Mutational analysis of a minibinder against formate dehydrogenase 2 subunit beta

The target was the bacterial formate dehydrogenase 2 subunit beta (cytochrome c-553).

Target sequence: MPKAFLIDTTRCTACRGCQLACKEWHDLPANVTKQRGSHQNPPDLNPNNLKIVRFNERMNEKGVVIWNFFPDQCRHCVTPVCVDVADMAVPGAMIKDKKTGAVLATEKSAKLSPADAKAVAEACPYNIPRIDPKTKRITKCDMCFDRVSAGMQPICVKTCPTGTMAFGERDEMLALAEKRLADAKTRFPKAHLVDVEDVSVIYLLAEEKEHYYEYAGFM

Starting binder sequence: QDSEERLYFIVEYARIKNQFNKERGKGDKAELERKERLLRQMKKLLKQGDYPGARAVLREYYFQ

Predicted structure:
């Protein structure tokens, strides 16, 4: 039974609870970071940060400051090209779980040559996979496969206080996405769902994807 | 040198495959079948390290 997320960015307050819960659940070590003049910290995904909230600030034509927040993670694609590329080199290095639809990097991803690991990462149109320099494994969001396999929700969904993130059966999430989109359009005429047919993590954006993040959508 | 050439062709394959996935189920059925066949052929050639062959398939993919 394939699973999906809805990430309704119109509800996001950028509290970053999802980001921190993901790190804690996966028992990932702290990064050496420095204070920055930005709320986005760390600045990008890395082997120890599988999900981050991306911040976009701009001034619109009326002089109003607009903040857009994008809780960025692997989309667990319906037809994942990263798996396809990995199969050329080390079969089983990346897999798509038939039951949940989770796209997973396995222990075998450490056997990829540096060039092939780079090719796997660059195959992703959403710029998600990273290579852990210690283990040589591909790292990314895993849909909290351990939790989901046990009938639990991903930790980011469980922790979100605003209902930004929902998780469940794909058909139920698609129905919820359409309901949320219809509501969003009453306030945001350009609201849309991103790459719905291609992904299992469906973002609802209030405006054009260019105002969120370069890799919010394919192309 | 060999790794750079391999990377180039695999990344180009990935780019085309991602685009093909968005086109699947839409438009001209015969053209989609042609593209799918060429993508399967390209994957096979890349697994074998046949980059001249992969280049020839890319040319056919872009030019009917």
């Amino acid at each position: 039974m394939p699973k999906a997320f809805l990430i309704d960015t119109t509800r996001c307050t950028a509290c970053r609870g999802c980001q921190l819960a993901c790190k804690e659940w996966h028992d990932l070590p702290a990064n050496v970071t420095k204070q920055r003049g930005s709320h986005q910290n760390p600045p990008d995904l890395n082997p120890n940060n599988l999900k981050i909230v991306r911040f976009n600030e701009r001034m619109n034509e009326k002089g109003v400051v607009i903040w857009n927040f994008f809780p960025d993670q692997c989309r667990h694609c319906v037809t994942p090209v990263c798996v396809d590329v990995a199969d050329m080199a080390v079969p089983g290095a990346m897999i798509k779980d038939k039951k949940t639809g989770a796209v997973l990097a396995t222990e075998k991803s450490a056997k990829l040559s540096p060039a092939d690991a780079k090719a796997v990462a660059e195959a992703c149109p959403y710029n998600i996979p990273r290579i852990d320099p210690k283990t040589k494994r591909i790292t990314k969001c895993d849909m909290c496969f351990d939790r989901v396999s046990a009938g639990m929700q991903p930790i980011c969904v469980k922790t979100c206080p605003t209902g930004t993130m929902a998780f469940g059966e794909r058909d139920e999430m698609l129905a919820l996405a359409e309901k949320r989109l219809a509501d969003a359009k009453t306030r945001f005429p350009k609201a849309h769902l991103v790459d719905v047919e291609d992904v299992s993590v469906i973002y609802l954006l209030a405006e054009e994807k260019e105002h969120y993040y370069e890799y919010a959508g394919f192309m | 040198q060999d790794s750079e050439e391999r990377l180039y062709f695999i990344v180009e394959y990935a780019r085309i495959k991602n685009q093909f996935n968005k086109e699947r189920g839409k438009g001209d059925k015969a053209e989609l079948e042609r593209k799918e066949r060429l993508l399967r052929q390209m994957k096979k050639l890349l697994k074998q390290g046949d980059y001249p062959g992969a280049r020839a398939v890319l040319r056919e993919y872009y030019f009917q």

All structures and binding effects described here were computed, and none was measured.

The first step introduced N18->L and K47->F, and the variant was predicted to bind less strongly than the starting design. The binder's N18 had rested against target V81, P125 and F218 and hydrogen-bonded to the backbone of A123, while its K47 lay against target M88. The binder shifted position, and neither replacement kept a stable contact. Leucine cannot form that hydrogen bond, which may have contributed. The starting design remained the current lead.

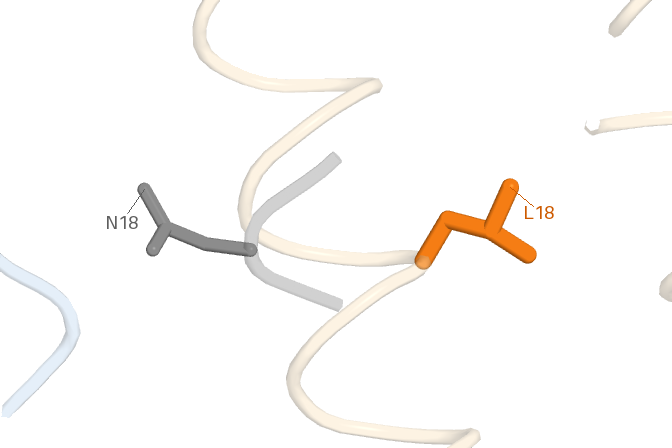
N18->L, with the old binder overlaid on the new pose and no target residue near enough to draw (old side chains gray, new ones orange, target residues blue where present). Here and below, any dashes link polar atoms that lie close in one sampled model; only those that persist from model to model count as bonds in the text.

Following V11->I and A14->W, predicted binding was essentially unaltered. Binder V11 had only grazed target A119 and E122, and isoleucine made no lasting contact. Tryptophan retained the contact of A14 with target A123 and also reached V81, but the binder sat differently, perhaps to accommodate the larger ring. Neither mutation was kept.

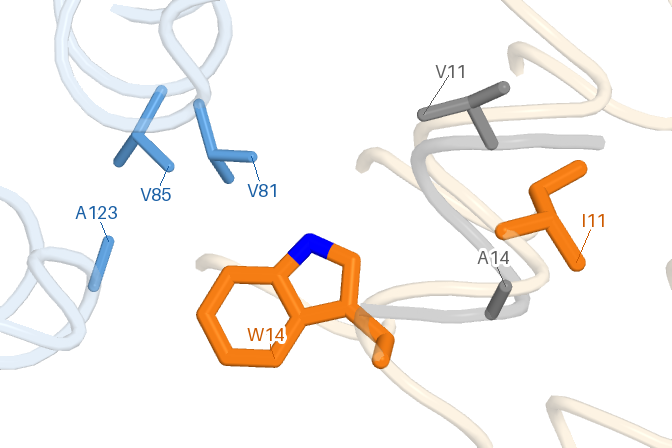
A14->W and V11->I near target V81, V85 and A123, with the old binder overlaid on the new pose.

Binding after A14->M and D28->S was computed to be far worse than that of the current lead, and no reliable pose emerged. Binder A14 had lain against target A123, whereas D28, in a loop, had no regular partner. Since tryptophan had been tolerated at position 14, size alone was an unlikely cause, and the contacts left the loss unexplained.

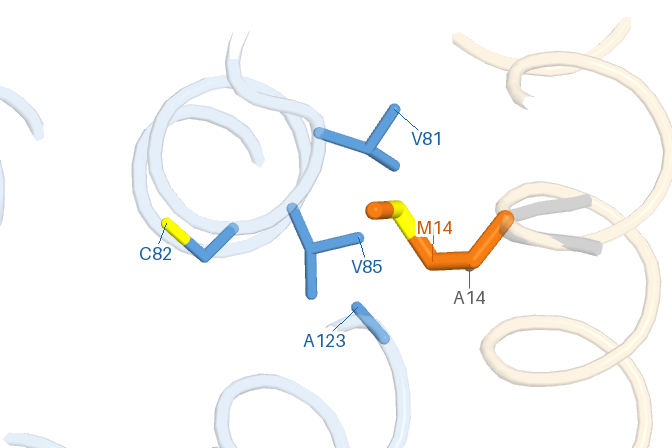
A14->M near target V81, C82, V85 and A123, with the variant overlaid on the earlier pose.

N21->I and K22->H, both in the binder's first helix, favored binding in the prediction. Isoleucine gave up the hydrogen bond from N21 to the backbone of target T79 but still packed against that residue. Histidine replaced the salt bridges of K22 to target D195 and D198 with a hydrogen bond to D198, and stayed against F218. Elsewhere, binder K17 gained a salt bridge to target D84, and binder Q19 met F218. Better packing may have outweighed the lost polar contacts, although the two mutations could not be credited separately. This variant became the current lead.

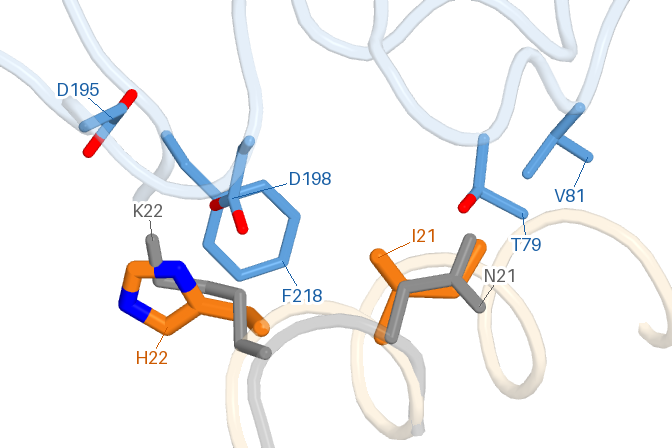
K22->H and N21->I beside target T79, V81, D195, D198 and F218.

The combination of L7->I, K17->E, R24->K and K43->E gave a much worse predicted binder, with no dependable placement on the target. In the current lead, binder L7 touched target K118 and A119, and binder R24 hydrogen-bonded to target T79. Both of the binder's mutated lysines had formed salt bridges with target D84, and K43 also with D87. Glutamates facing these aspartates would plausibly be repelled.

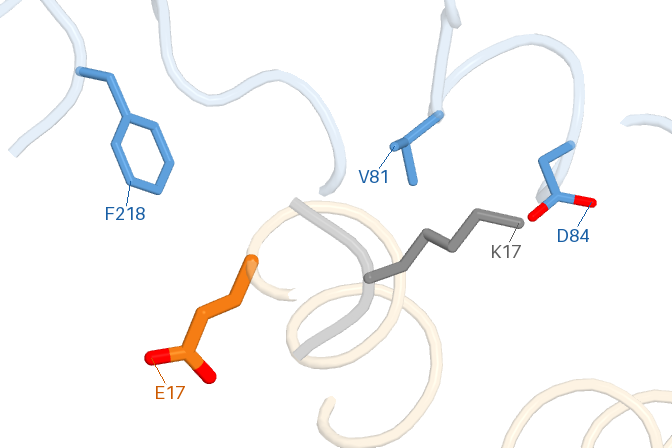
K17->E near target V81, D84 and F218, with the variant overlaid on the earlier pose.

With Q1->G, D2->E, Q19->R and H22->F, the modelled complex seemed far more loosely bound. The binder's first two positions had no persistent contacts before or after. Its Q19 and H22 had both leaned on target F218, with H22 also hydrogen-bonding to D198, and these interactions vanished as the binder adopted another pose. The mutations at the interface were therefore the likelier causes.

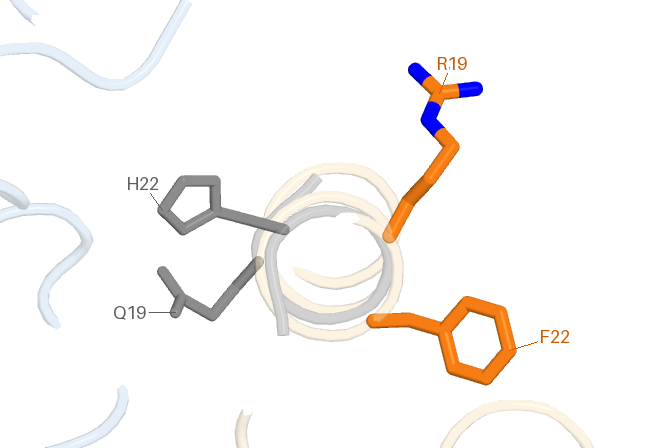
H22->F and Q19->R, with the old binder overlaid on the new pose and no target residue near enough to draw.

The variant carrying N18->D and H22->N was predicted to bind less strongly than the current lead. Both binder positions left their partners around target F218 for a different surface. There D18 packed against target W25 and M152 and formed salt bridges with R147 and K158, while N22 hydrogen-bonded to K158. The added negative charge may have suited this basic patch better than the acidic original site, but the new contacts brought no net gain.

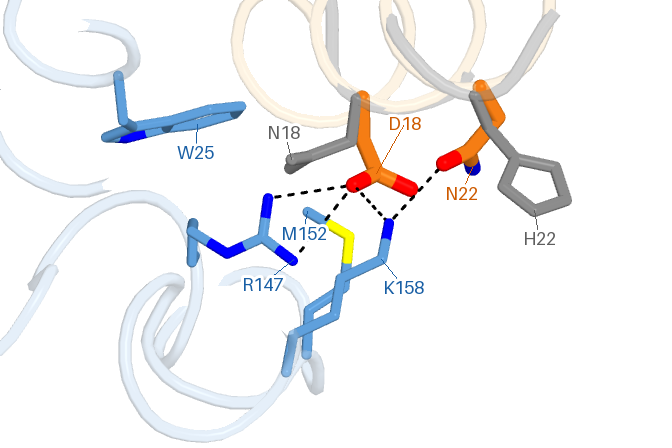
N18->D and H22->N near target W25, R147, M152 and K158, with the old binder overlaid on the new pose.

Following Q19->L, I21->K, H22->V and R24->V, computed binding was sharply reduced, and the binder could not be placed with confidence. Valines could not reproduce the hydrogen bonds from binder H22 to target D198 and from binder R24 to target T79. The residues that had packed against target F218 and T79 were also altered, so the loss may have been cumulative.

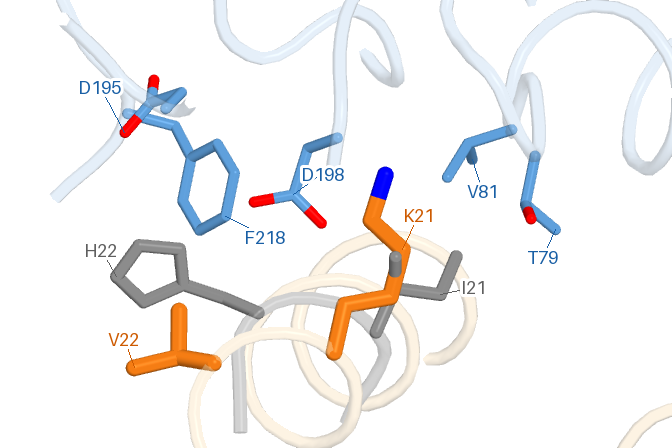
I21->K and H22->V beside target T79, V81, D195, D198 and F218.

Predicted binding after I21->R and H22->D was far worse than that of the current lead, again without a credible pose. Arginine put a long, charged side chain where isoleucine had packed against target T79. Aspartate replaced the histidine that had bonded to target D198, and would probably be repelled by that residue and the nearby D195.

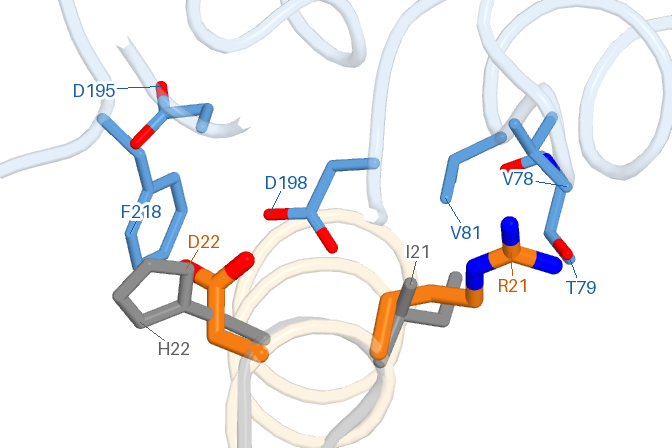
I21->R and H22->D near target V78, T79, V81, D195, D198 and F218, with the variant overlaid on the earlier pose.

R6->P, L7->V, N18->Q and I21->V, all along the binder's first helix, disfavored binding in the model. Proline, which tends to disrupt helices, lost the salt bridge from R6 to target D116. V7 touched target A115 and A119 instead of K118 and A119, and V21 stayed on T79. Q18 kept target P125 and F218 but lost V81 and the hydrogen bond to A123. Binder I10 also parted from target M88, and binder R24 lost its bond to target T79. New contacts from binder H22 and K26 to target D198 and E197, respectively, apparently did not compensate.

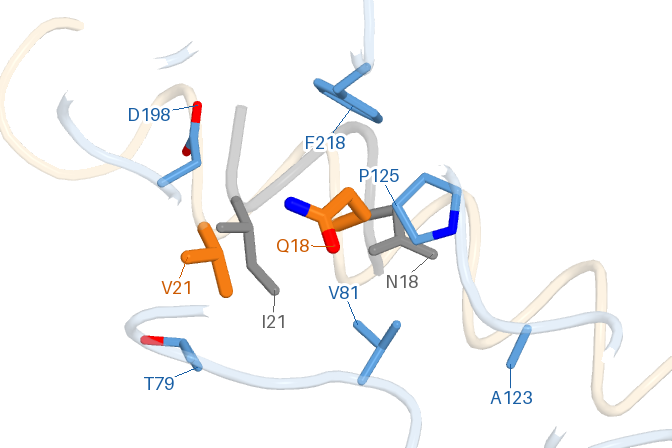
N18->Q and I21->V beside target T79, V81, A123, P125, D198 and F218.

Pairing K17->E with Q19->R produced a much worse predicted binder that lacked a well-defined pose. Binder K17 had packed against target V81 and paired with D84, while binder Q19 had touched target F218. Repulsion between E17 and target D84 was a reasonable explanation, but each mutation had already appeared in a poorly faring variant, and neither was tested alone.

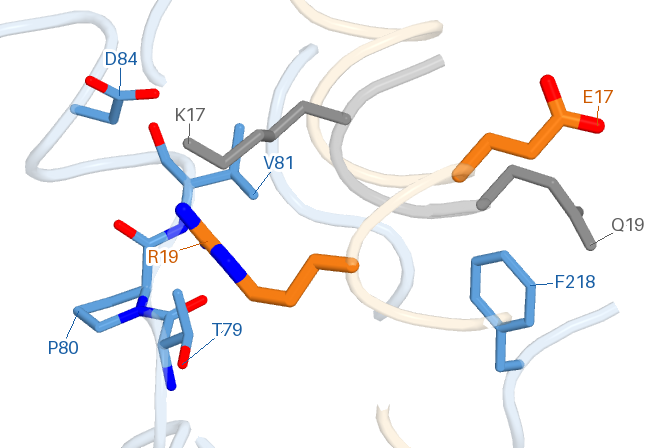
K17->E and Q19->R near target T79, P80, V81, D84 and F218, with the variant overlaid on the earlier pose.

With L7->H, V11->R, K29->R and K43->H, the predicted complex seemed more tightly bound. Binder L7 had packed against target K118 and A119, whereas H7 met A115 and hydrogen-bonded to D116. In the second helix, H43 exchanged the salt bridges of K43 for hydrogen bonds to target D87 and the backbone of D84, and packed against both aspartates and M88. Binder K47 gained a salt bridge to target D87, and binder I21 reached target D198. Conversely, binder I10 and position 11 both lost target A119, R11 only brushed E122, and position 29 remained without a partner. The histidines, able both to pack and to donate hydrogen bonds, plausibly suited this acidic surface, though their effects were not isolated. All four mutations entered the current lead.

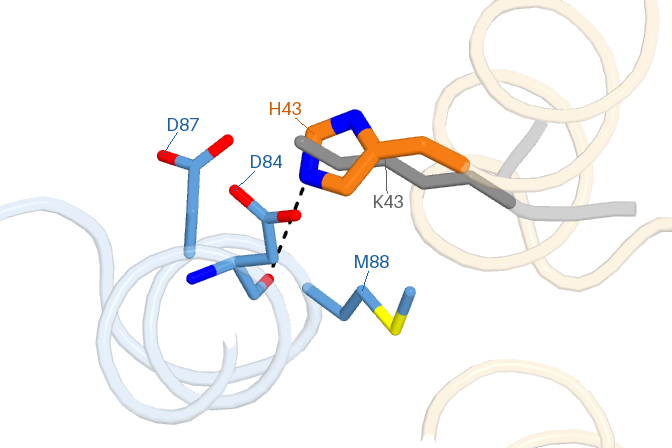
K43->H beside target D84, D87 and M88.

The variant with Y13->F, Q19->K, L46->I and K47->L was predicted to bind far less strongly than the current lead, and its pose was uncertain. Phenylalanine lacked the hydroxyl through which binder Y13 had bonded to target D84, and leucine could not replace the salt bridge from binder K47 to target D87. Binder Y13, L46 and K47 had all rested on target M88, while Q19 had only skimmed F218. Disturbance of the cluster around M88 was the more likely cause.

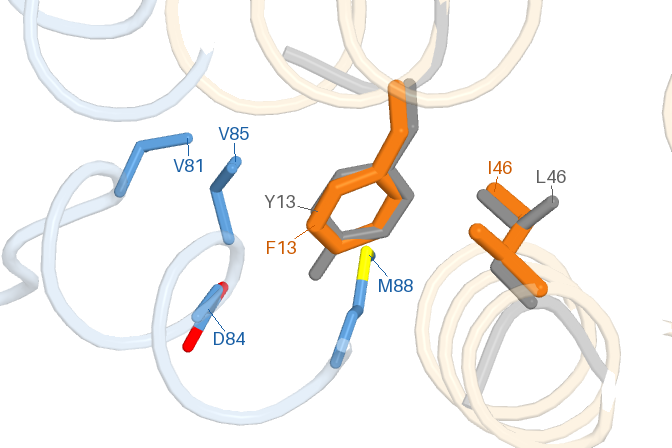
Y13->F and L46->I near target V81, D84, V85 and M88, with the variant overlaid on the earlier pose.

Following F9->L and Y51->L, predicted binding was enhanced. Neither binder position, in the first and third helices respectively, made a sustained contact with the target before or after mutation. The contacts thus did not explain the gain, although an effect on the binder's own fold was conceivable. Both leucines were carried into the current lead.

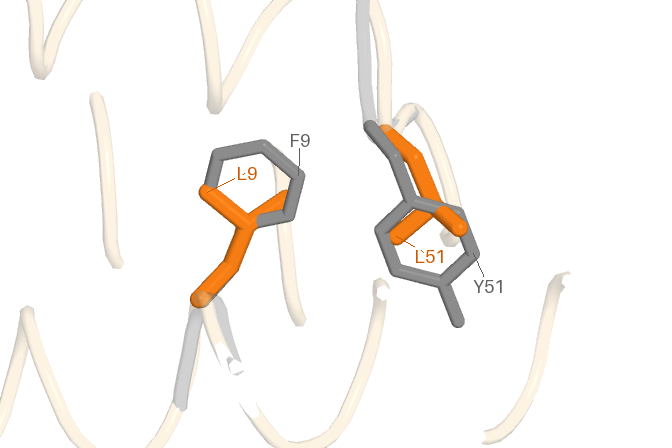
F9->L and Y51->L, with no target residue near enough to draw.

Computed binding after H22->F and E23->F was on par with that of the current lead. Binder F22 lost the hydrogen bond to target D198 but kept F218 and reached M219, which the previously unengaged position 23 now also touched. Binder R24 gained a salt bridge to target D198, and these additions may have offset the lost bond. H22->F was therefore tolerable in this setting, despite its presence in an earlier, much poorer variant. The pair was not retained.

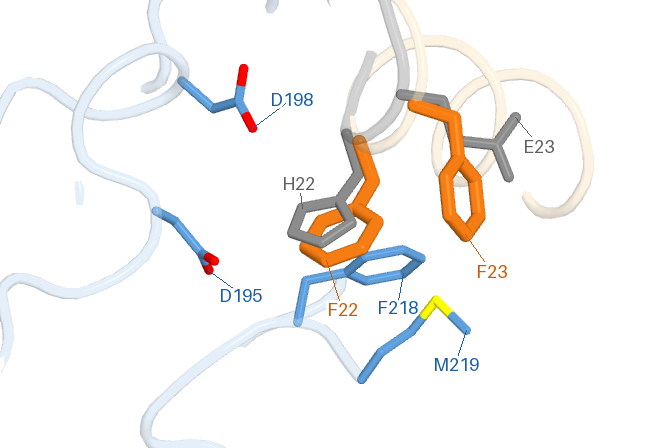
H22->F and E23->F beside target D195, D198, F218 and M219.

The best design overall combined L7->H, F9->L, V11->R, N21->I, K22->H, K29->R, K43->H and Y51->L. It was predicted to bind far better than the starting design, with a confidently modelled interface.

Final binder sequence: QDSEERHYLIREYARIKNQFIHERGKGDRAELERKERLLRQMHKLLKQGDLPGARAVLREYYFQ

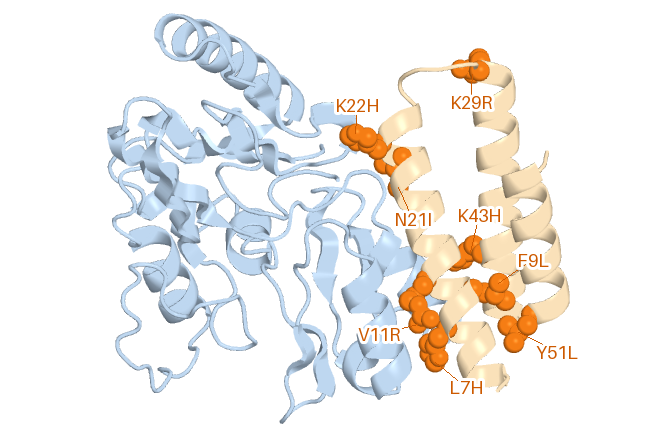
The final complex, with the target in pale blue, the binder in pale orange and the side chains that differ from the start as orange spheres.

Taken together, the predictions favored a binder that offered hydrogen-bond donors or positive charges to the target's aspartates while covering the nonpolar surface between them. Binder Y13 and K17 engaged target D84, binder H43 and K47 engaged D87, and binder R6 and H7 engaged D116. Hydrophobic binder residues supplied packing, with I10 and L46 on target M88, A14 on A123 and I21 on T79, where binder R24 added a hydrogen bond. Near target F218, the predictions favored asparagine at binder position 18, bonded to the backbone of A123, glutamine at 19, and a ring at 22, either histidine or, alongside F23, phenylalanine. They disfavored variants with acidic residues at binder positions 17, 18, 22 or 43, long basic residues at 19 or 21, or proline at 6, and the variant lacking both the Y13 hydroxyl and the K47 charge. Because every step combined mutations, these preferences remained inferences about individual positions.